How do you cover a greasy patch when its rim carries both kinds of charge? That is the problem on this HPt domain-containing protein from Rhodobacterales, whose helices present aromatic and aliphatic side chains among carboxylates and arginines. All structures and binding outcomes here are computed predictions, and nothing has been measured.

Target: MNPAPLCTLFNTLADHDAEDIVCRALQDIAIKLDHLQTSRRIGAFSEIPAPAKRMGAIADQIGLTEVALVARHTATAAEMRCGVALGATIARLERAFDAAVSHVWDFRDYA

Starting 78-residue minibinder: SVEEELLRQFLFQREVYRVLVTGSEPPPDVAEAIEELAEEVAKEEGMTPEERAARLRRLALLQAMDLWDELMEVRRNQ

The predicted pose of the binder on its target:
């Protein structure tokens, strides 16, 4: 995780504006991740690259660098229609995101 | 107050999520909340056990984030 984007948000915006940006980013990633799992489960591989790439961009904006990297690998696996790689990268993405959420909440919770 | 109640609900739901992520032993009230979420996920068909676990974590997270968003809205109006 890169802490610089979160530090910048909270140093340049009112706290409630920064918190709103972070919360919406995490919600958007969570929703997309759930959609990626559904799309993989039903074999709709063509529906995965665009939301995975958007997820990666959102993750980069708030310093979730591992989430962003694995999201790009997930998009590539879906584009290549490699089901084994897709399953593996989505599983890694789930873990990376869950770890990141805990870190983000600790970063701003009662600091 | 509304803020205090929302914070209490958020912290409870965050703990539900953290238990699901870490696999730690939950207190009885958190365990009951997890069972209720698991019943909702069980209604969805075609999932492996691993997929159900991931879905359960997502539901818990989104519920916590909904409460967080409500808390921030209350704080913004102060």
């Amino acid at each position: 995780m890169n802490p610089a984007p979160l530090c910048t948000l909270f140093n340049t915006l009112a706290d409630h504006d920064a918190e709103d940006i972070v919360c919406r980013a995490l919600q958007d990633i969570a929703i997309k991740l759930d959609h990626l799992q559904t799309s993989r489960r039903i074999g709709a591989f063509s529906e995965i690259p665009a939301p995975a790439k958007r997820m990666g961009a959102i993750a980069d904006q708030i310093g979730l660098t591992e989430v962003a990297l694995v999201a790009r690998h997930t998009a590539t696996a879906a584009e290549m229609r490699c089901g084994v790689a897709l399953g593996a990268t989505i599983a890694r993405l789930e873990r990376a995101f869950d770890a990141a959420v805990s870190h983000v909440w600790d970063f701003r919770d009662y600091a | 107050s509304v803020e205090e109640e929302l914070l209490r609900q958020f912290l409870f739901q965050r703990e539900v999520y953290r238990v699901l992520v870490t696999g730690s032993e939950p207190p009885p009230d958190v365990a009951e909340a997890i069972e209720e979420l698991a019943e909702e996920v069980a209604k969805e068909e075609g999932m492996t056990p691993e997929e159900r676990a991931a879905r359960l974590r997502r539901l818990a997270l989104l519920q916590a984030m909904d409460l967080w968003d409500e808390l921030m809205e209350v704080r913004r109006n102060q």

Each mutant is built on the best design so far, the incumbent, and compared with it. Replacements are always in the binder, and the partners they touch belong to the target.

The first mutant combines R18K and R58E. R18, on helix 1, forms a salt bridge with target D106, while R58, on helix 3, rests on L33 and pairs with E94 and D98. Against the incumbent, it loses heavily on predicted affinity. No reliable pose emerges. An acid facing two target acids is a plausible cause, though neither replacement is isolated.

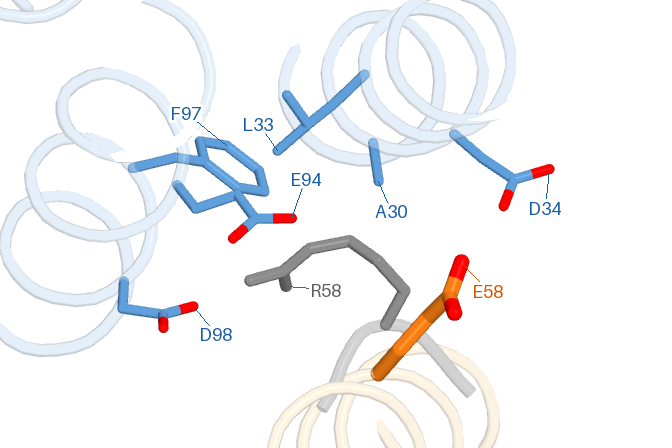
R58E near target L33, E94 and D98, with the old side chain gray, the new one orange and target residues blue. In every panel, a dashed line is a polar contact in that particular model; some don't hold up in repeat predictions, and the text doesn't count them.

Next come M47E and L56I. M47, in the loop, leans on target R41, and L56 has no lasting contact. This pair is predicted to outperform the incumbent and is carried forward. E47 adds a salt bridge to R41, as do binder E44 and E51, while I56 stays off the target. An acidic cluster around R41 probably outweighs the bridges lost at binder R55 and R58.

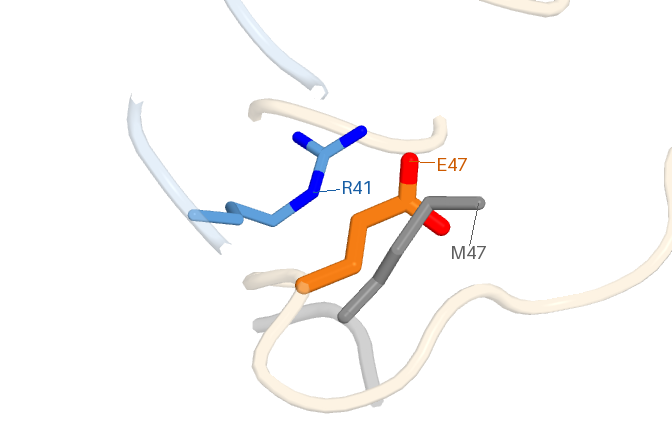
M47E beside target R41.

R14A and R55K replace one arginine lying on target W105 and another close to R41. All told, the modelled mutant binds far more weakly. A14 still touches W105, K55 only grazes D34, and binder R18, E44 and R58 each lose a contact. Alanine may cover too little of the indole, but R55K could share the blame.

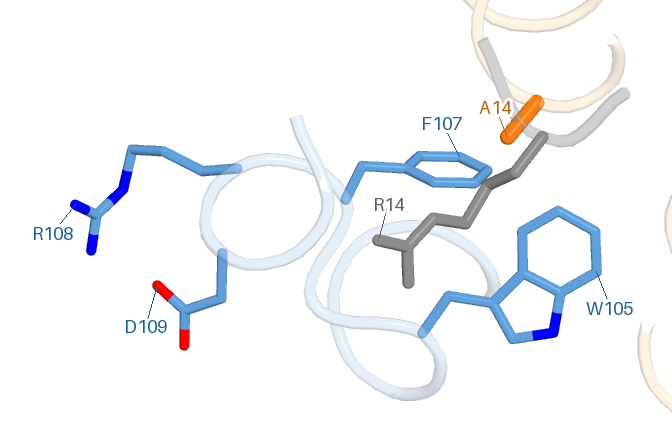
R14A with target W105, F107, R108 and D109.

R18K returns with M72Q, where R18 pairs with target D106 and M72 rests on E19. In silico, these should leave affinity about the same, so the incumbent stays. K18 moves onto W105, and Q72 hardly reaches E19. That tolerance of K18 points to R58E as the first mutant's problem.

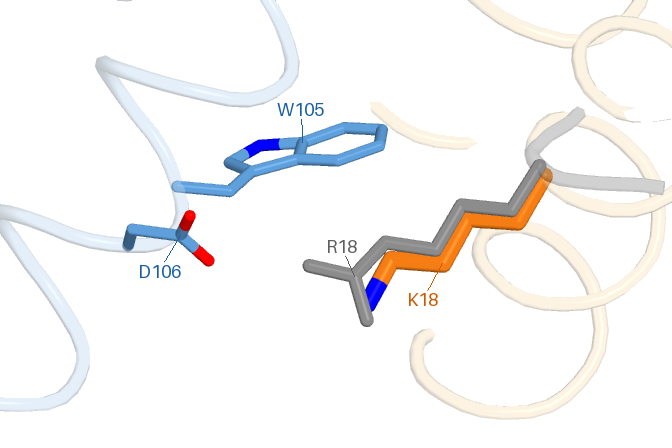
R18K beside target W105 and D106.

R14K, L61F and M72Q arrive together. R14 touches target W105, L61 sits on F97, V101 and W105, and M72 meets E19. This mutant wins on predicted affinity and becomes the incumbent. F61 keeps leucine's partners and also reaches L26, Q27 and A30, K14 adds a bridge to D109, and Q72 hydrogen-bonds to H16. The larger ring plausibly fills the hydrophobic patch better, although the credit belongs to the set.

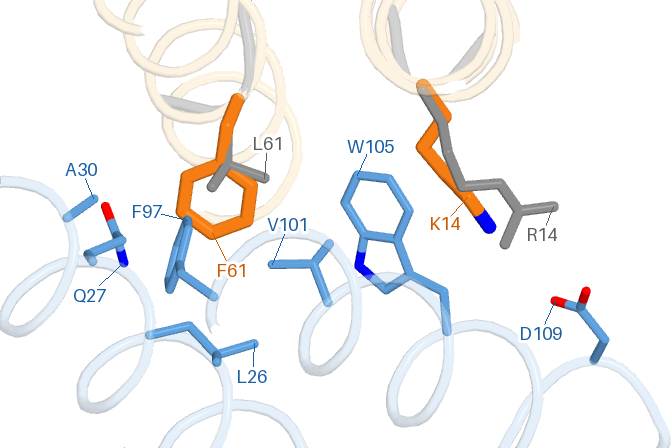
L61F and R14K with target L26, A30, F97, V101, W105 and D109.

With D69W and R75D, the old aspartate just brushes target R24 and Q27, and the arginine has no regular partner. The pair roughly matches the incumbent in the prediction and is not kept. W69 lies against D20, C23 and R24 and hydrogen-bonds to Q27, while D75 stays free. The added contacts don't explain the tie.

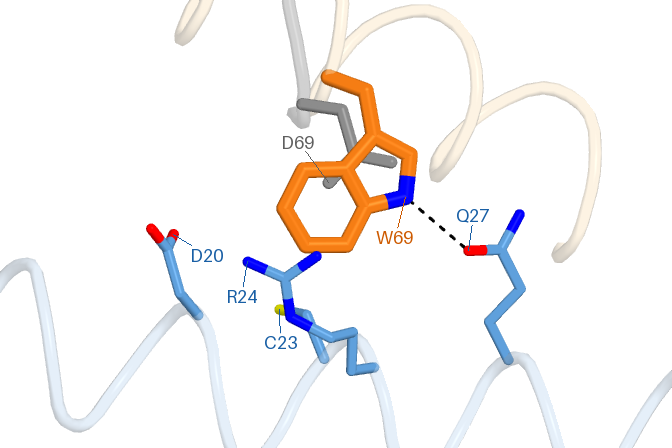
D69W among target D20, C23, R24 and Q27.

K14L and F61R change the lysine touching target W105 and D109 and the ring spanning the hydrophobic patch. Overall, expected binding is much weaker. L14 loses the salt bridge, R61 pairs with D98 but gives up L26, Q27, A30 and W105, and the binder shifts. Burying a charge here probably costs more than the new ion pair repays.

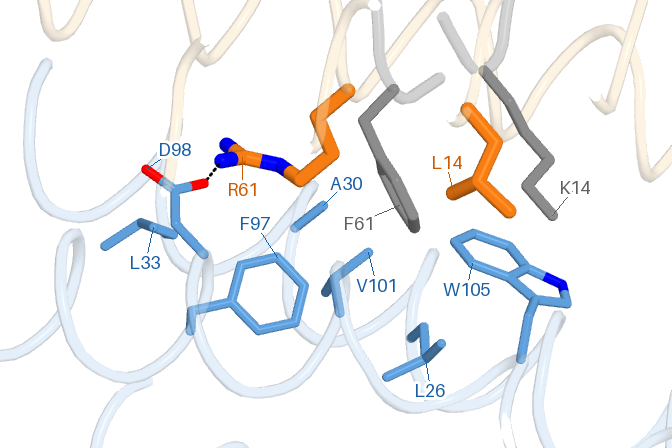
F61R and K14L with target L26, F97, D98, V101 and W105.

Now take E47D and L62E. E47 bridges to target R41, and L62 lies against Q27 and A30. Computationally, these should lower affinity. The shorter D47 scarcely reaches R41, binder E44 loses its bridge too, and E62 lands near target D34. Both lost reach and repulsion between acids may contribute.

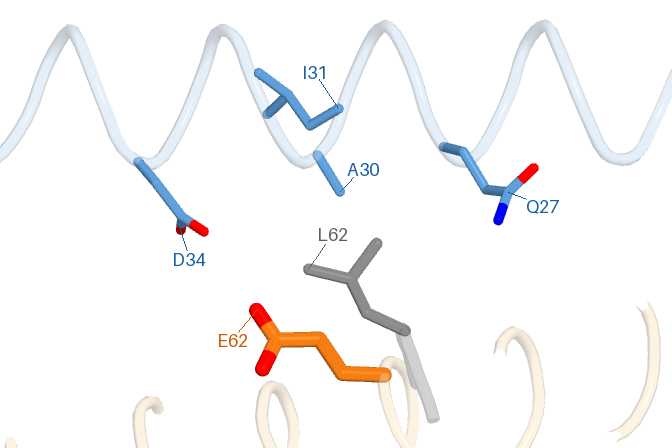
L62E near target Q27, A30, I31 and D34.

K14F and R57H replace the residues bridging to target D109 and D98, respectively. Against the incumbent, the mutant loses on predicted affinity. F14 lies on V101 and W105, H57 keeps a hydrogen bond to D98, and binder Y17 and F61 come off W105. Two salt bridges are gone, and the new ring may crowd its neighbours.

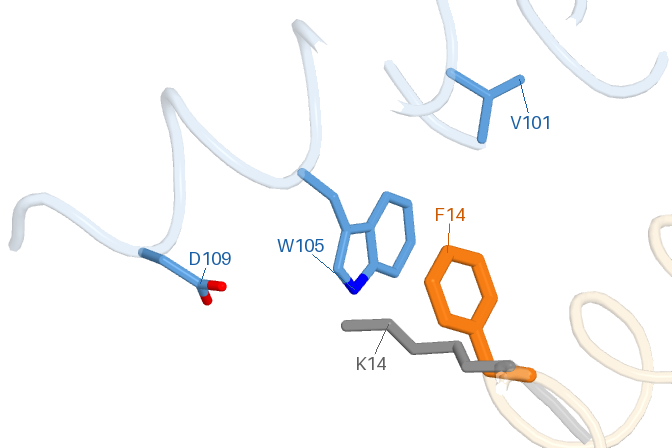
K14F with target V101, W105 and D109.

R57W and R75G remove the arginine paired with target D98 and another with no stable partner. The set is predicted to underperform the incumbent badly. There is no trustworthy pose to read contacts from. Losing the D98 bridge, adding bulk and weakening helix 3 with glycine are all candidates.

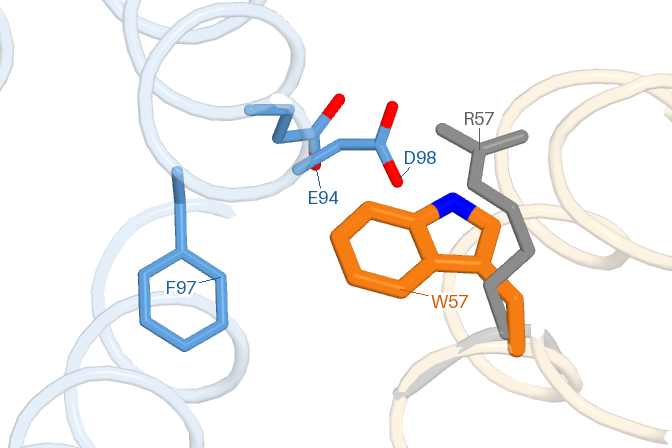
R57W near target E94, F97 and D98.

K14A and F61L again alter the lysine at target W105 and D109 and the central ring. On balance, this mutant binds more weakly in the model. A14 keeps W105 but not D109, and L61 keeps F97, V101 and W105 but not L26, Q27 or A30. That fits a benefit from reach at either position, or both.

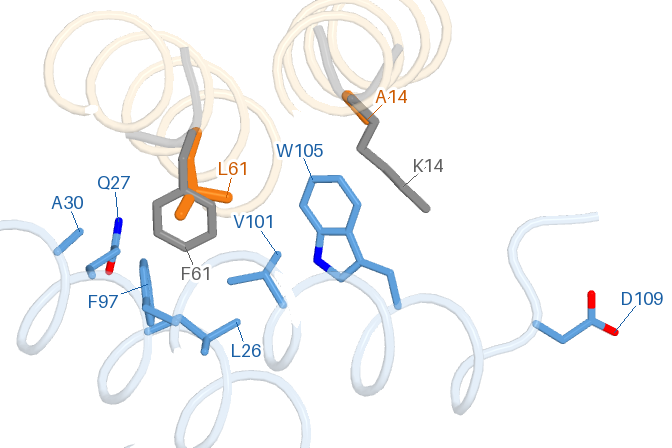
F61L and K14A with target L26, A30, F97, W105 and D109.

E44R, E51A and R58E change three charges. E44 pairs with target R41, E51 with R40 and R41, and R58 with D34 and E94. In silico, affinity should fall sharply. As with the earlier R58E mutant, no dependable pose is found. Both reversals would confront like charges, which probably disrupts docking.

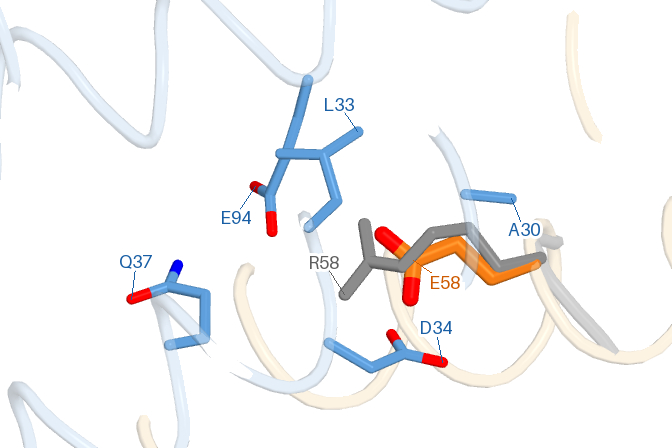
R58E, with the mutant laid onto the earlier design's pose, near target L33, D34 and E94.

E44D and F61R alter a loop partner of target R41 and the ring on the hydrophobic patch. The mutant loses by a wide margin on computed affinity. D44 makes no lasting contact, R61 pairs with E94 and D98, and the pose moves, separating binder E47 from R41. Both F61R mutants shift, suggesting that arginine seeks the acidic rim.

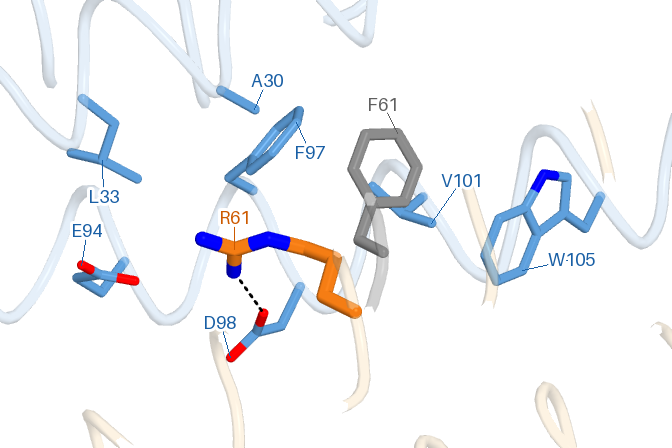
F61R among target E94, F97, D98 and W105.

In K14R, V21A and E47L, the old residues touch target W105 and D109, D98, and R41, respectively. This set falls far below the incumbent in predicted binding. R14 trades the D109 bridge for proximity to R108, A21 leaves D98, and L47 touches R41 without pairing its charge. Earlier incumbents tolerate R14, so the losses may be cumulative.

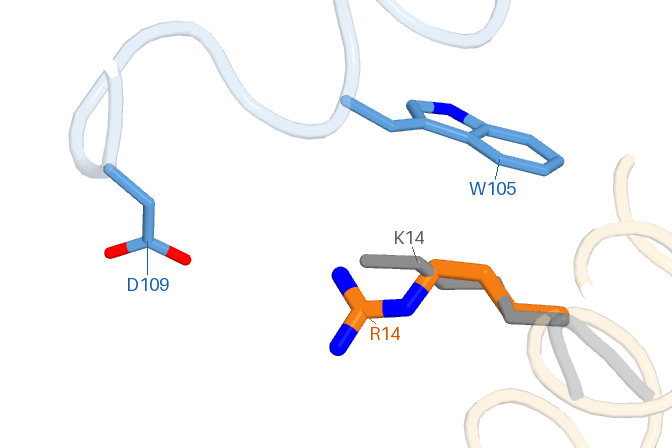
K14R beside target W105 and D109.

E45Q and M65Y replace a glutamate skimming target R41 and a methionine on C23, Q27 and W105. All told, modelled binding is about the same, and the incumbent stays. Q45 remains marginal, while Y65 exchanges W105 for R24, apparently an even trade.

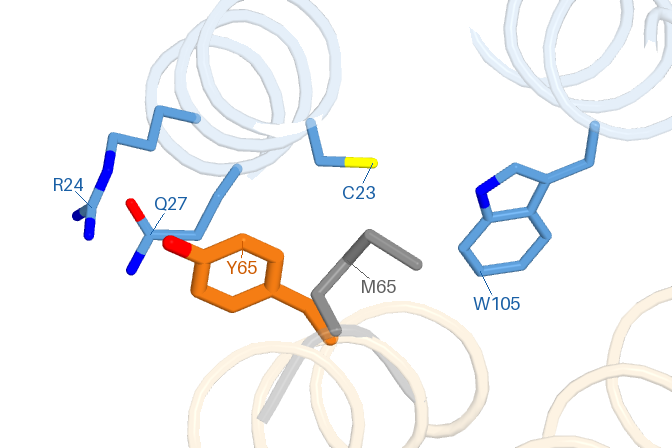
M65Y with target C23, R24, Q27 and W105.

K43P and W68F change a loop lysine with no fixed partner and a tryptophan on target E19 and C23. By calculation, these should raise affinity, and both are kept. P43 stays off the target, F68 has the same partners, and binder L62 gains target I31. The contacts explain little, though proline may stiffen the loop, or the smaller ring may fit more easily.

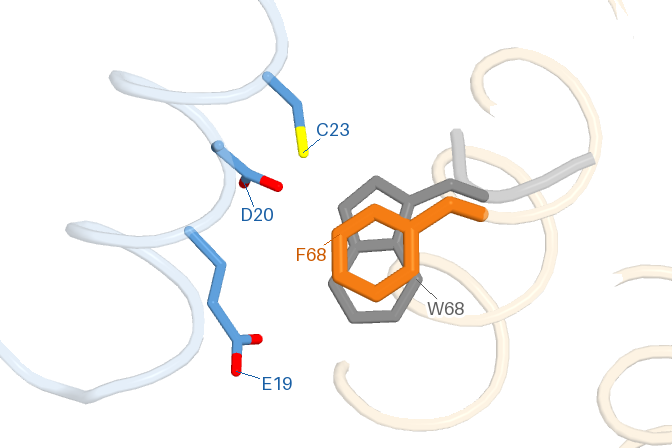
W68F near target E19, D20 and C23.

E44S and E47R replace two glutamates bridging to target R41, with E44 also hydrogen-bonding to T38. Against the new incumbent, the mutant loses on predicted affinity. S44 disengages, R47 lies against the like-charged R41, and binder E51 loses its R41 bridge. Dismantling the acidic cluster is the likely cost.

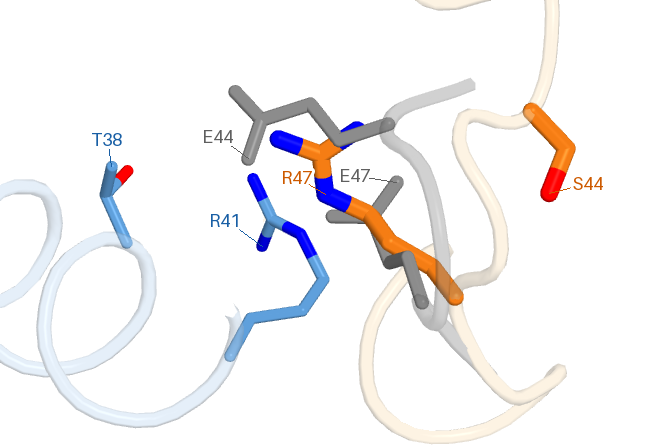
E47R and E44S beside target T38 and R41.

For E51D and F68L, the glutamate touches target Q37 and pairs with R40 and R41, while the ring rests on E19 and C23. The pair is expected to underperform the incumbent. D51 holds only R40, and L68 swaps E19 for Y110. Aspartate again seems too short, though F68L may contribute.

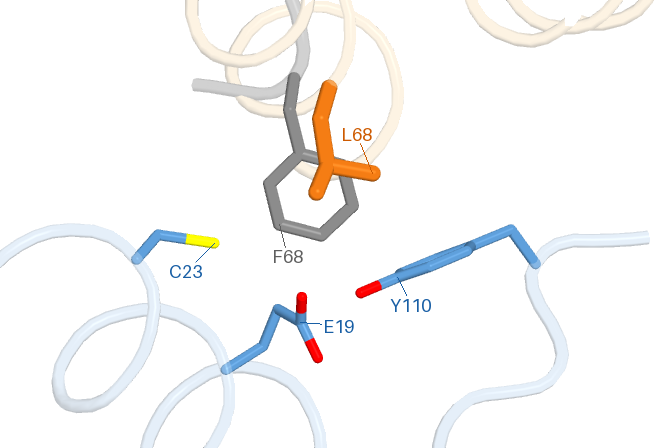
F68L with target E19, C23 and Y110.

Y17E and E47K replace a tyrosine that hydrogen-bonds to target D98 and covers V101 and W105, and a glutamate paired with R41. Taken together, they give far weaker predicted binding. E17 faces the like charge of D98, and K47 leaves the target. Repulsion at both sites, plus lost aromatic packing, probably accounts for it.

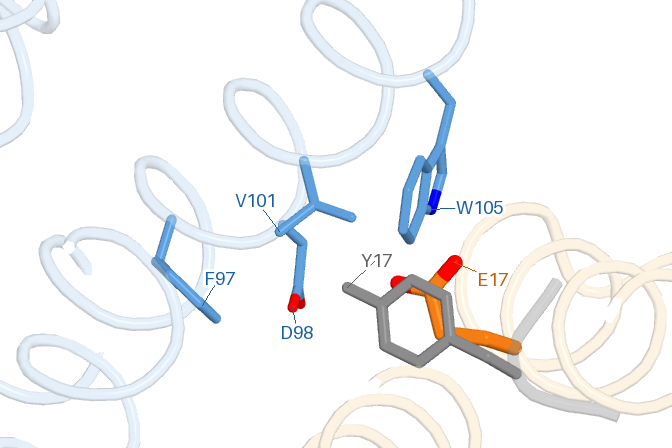
Y17E near target F97, D98, V101 and W105.

The best design overall carries R14K, K43P, M47E, L56I, L61F, W68F and M72Q. It is predicted to bind far better than the start, with a confidently modelled interface.

Final sequence: SVEEELLRQFLFQKEVYRVLVTGSEPPPDVAEAIEELAEEVAPEEGETPEERAARIRRLAFLQAMDLFDELQEVRRNQ

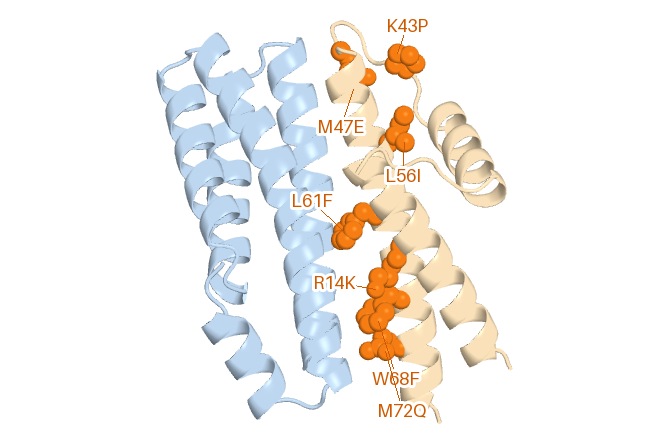
The final complex, with the target pale blue, the binder pale orange and side chains that differ from the start as orange spheres.

For this target, the predictions favor a hydrophobic centre with matched charges around it, bearing in mind that every mutant changes several positions. At the centre, binder F61 spans target L26, A30, F97, V101 and W105, supported by Y17, L62 and M65, with F68 farther along the helix. Lysine is the favored residue at binder position 14, beside target W105. On the rim, binder glutamates 44, 47 and 51 surround target R41, binder R57 pairs with target D98, and binder R58 with target D34 and E94.

The predictions disfavor arginine at binder position 61, acids at 17, 58 or 62, and shortening, neutralizing or reversing those three glutamates. Binder positions 18, 45, 65 and 69 look more forgiving, but the larger aromatics tried at 65 and 69 bring no predicted gain.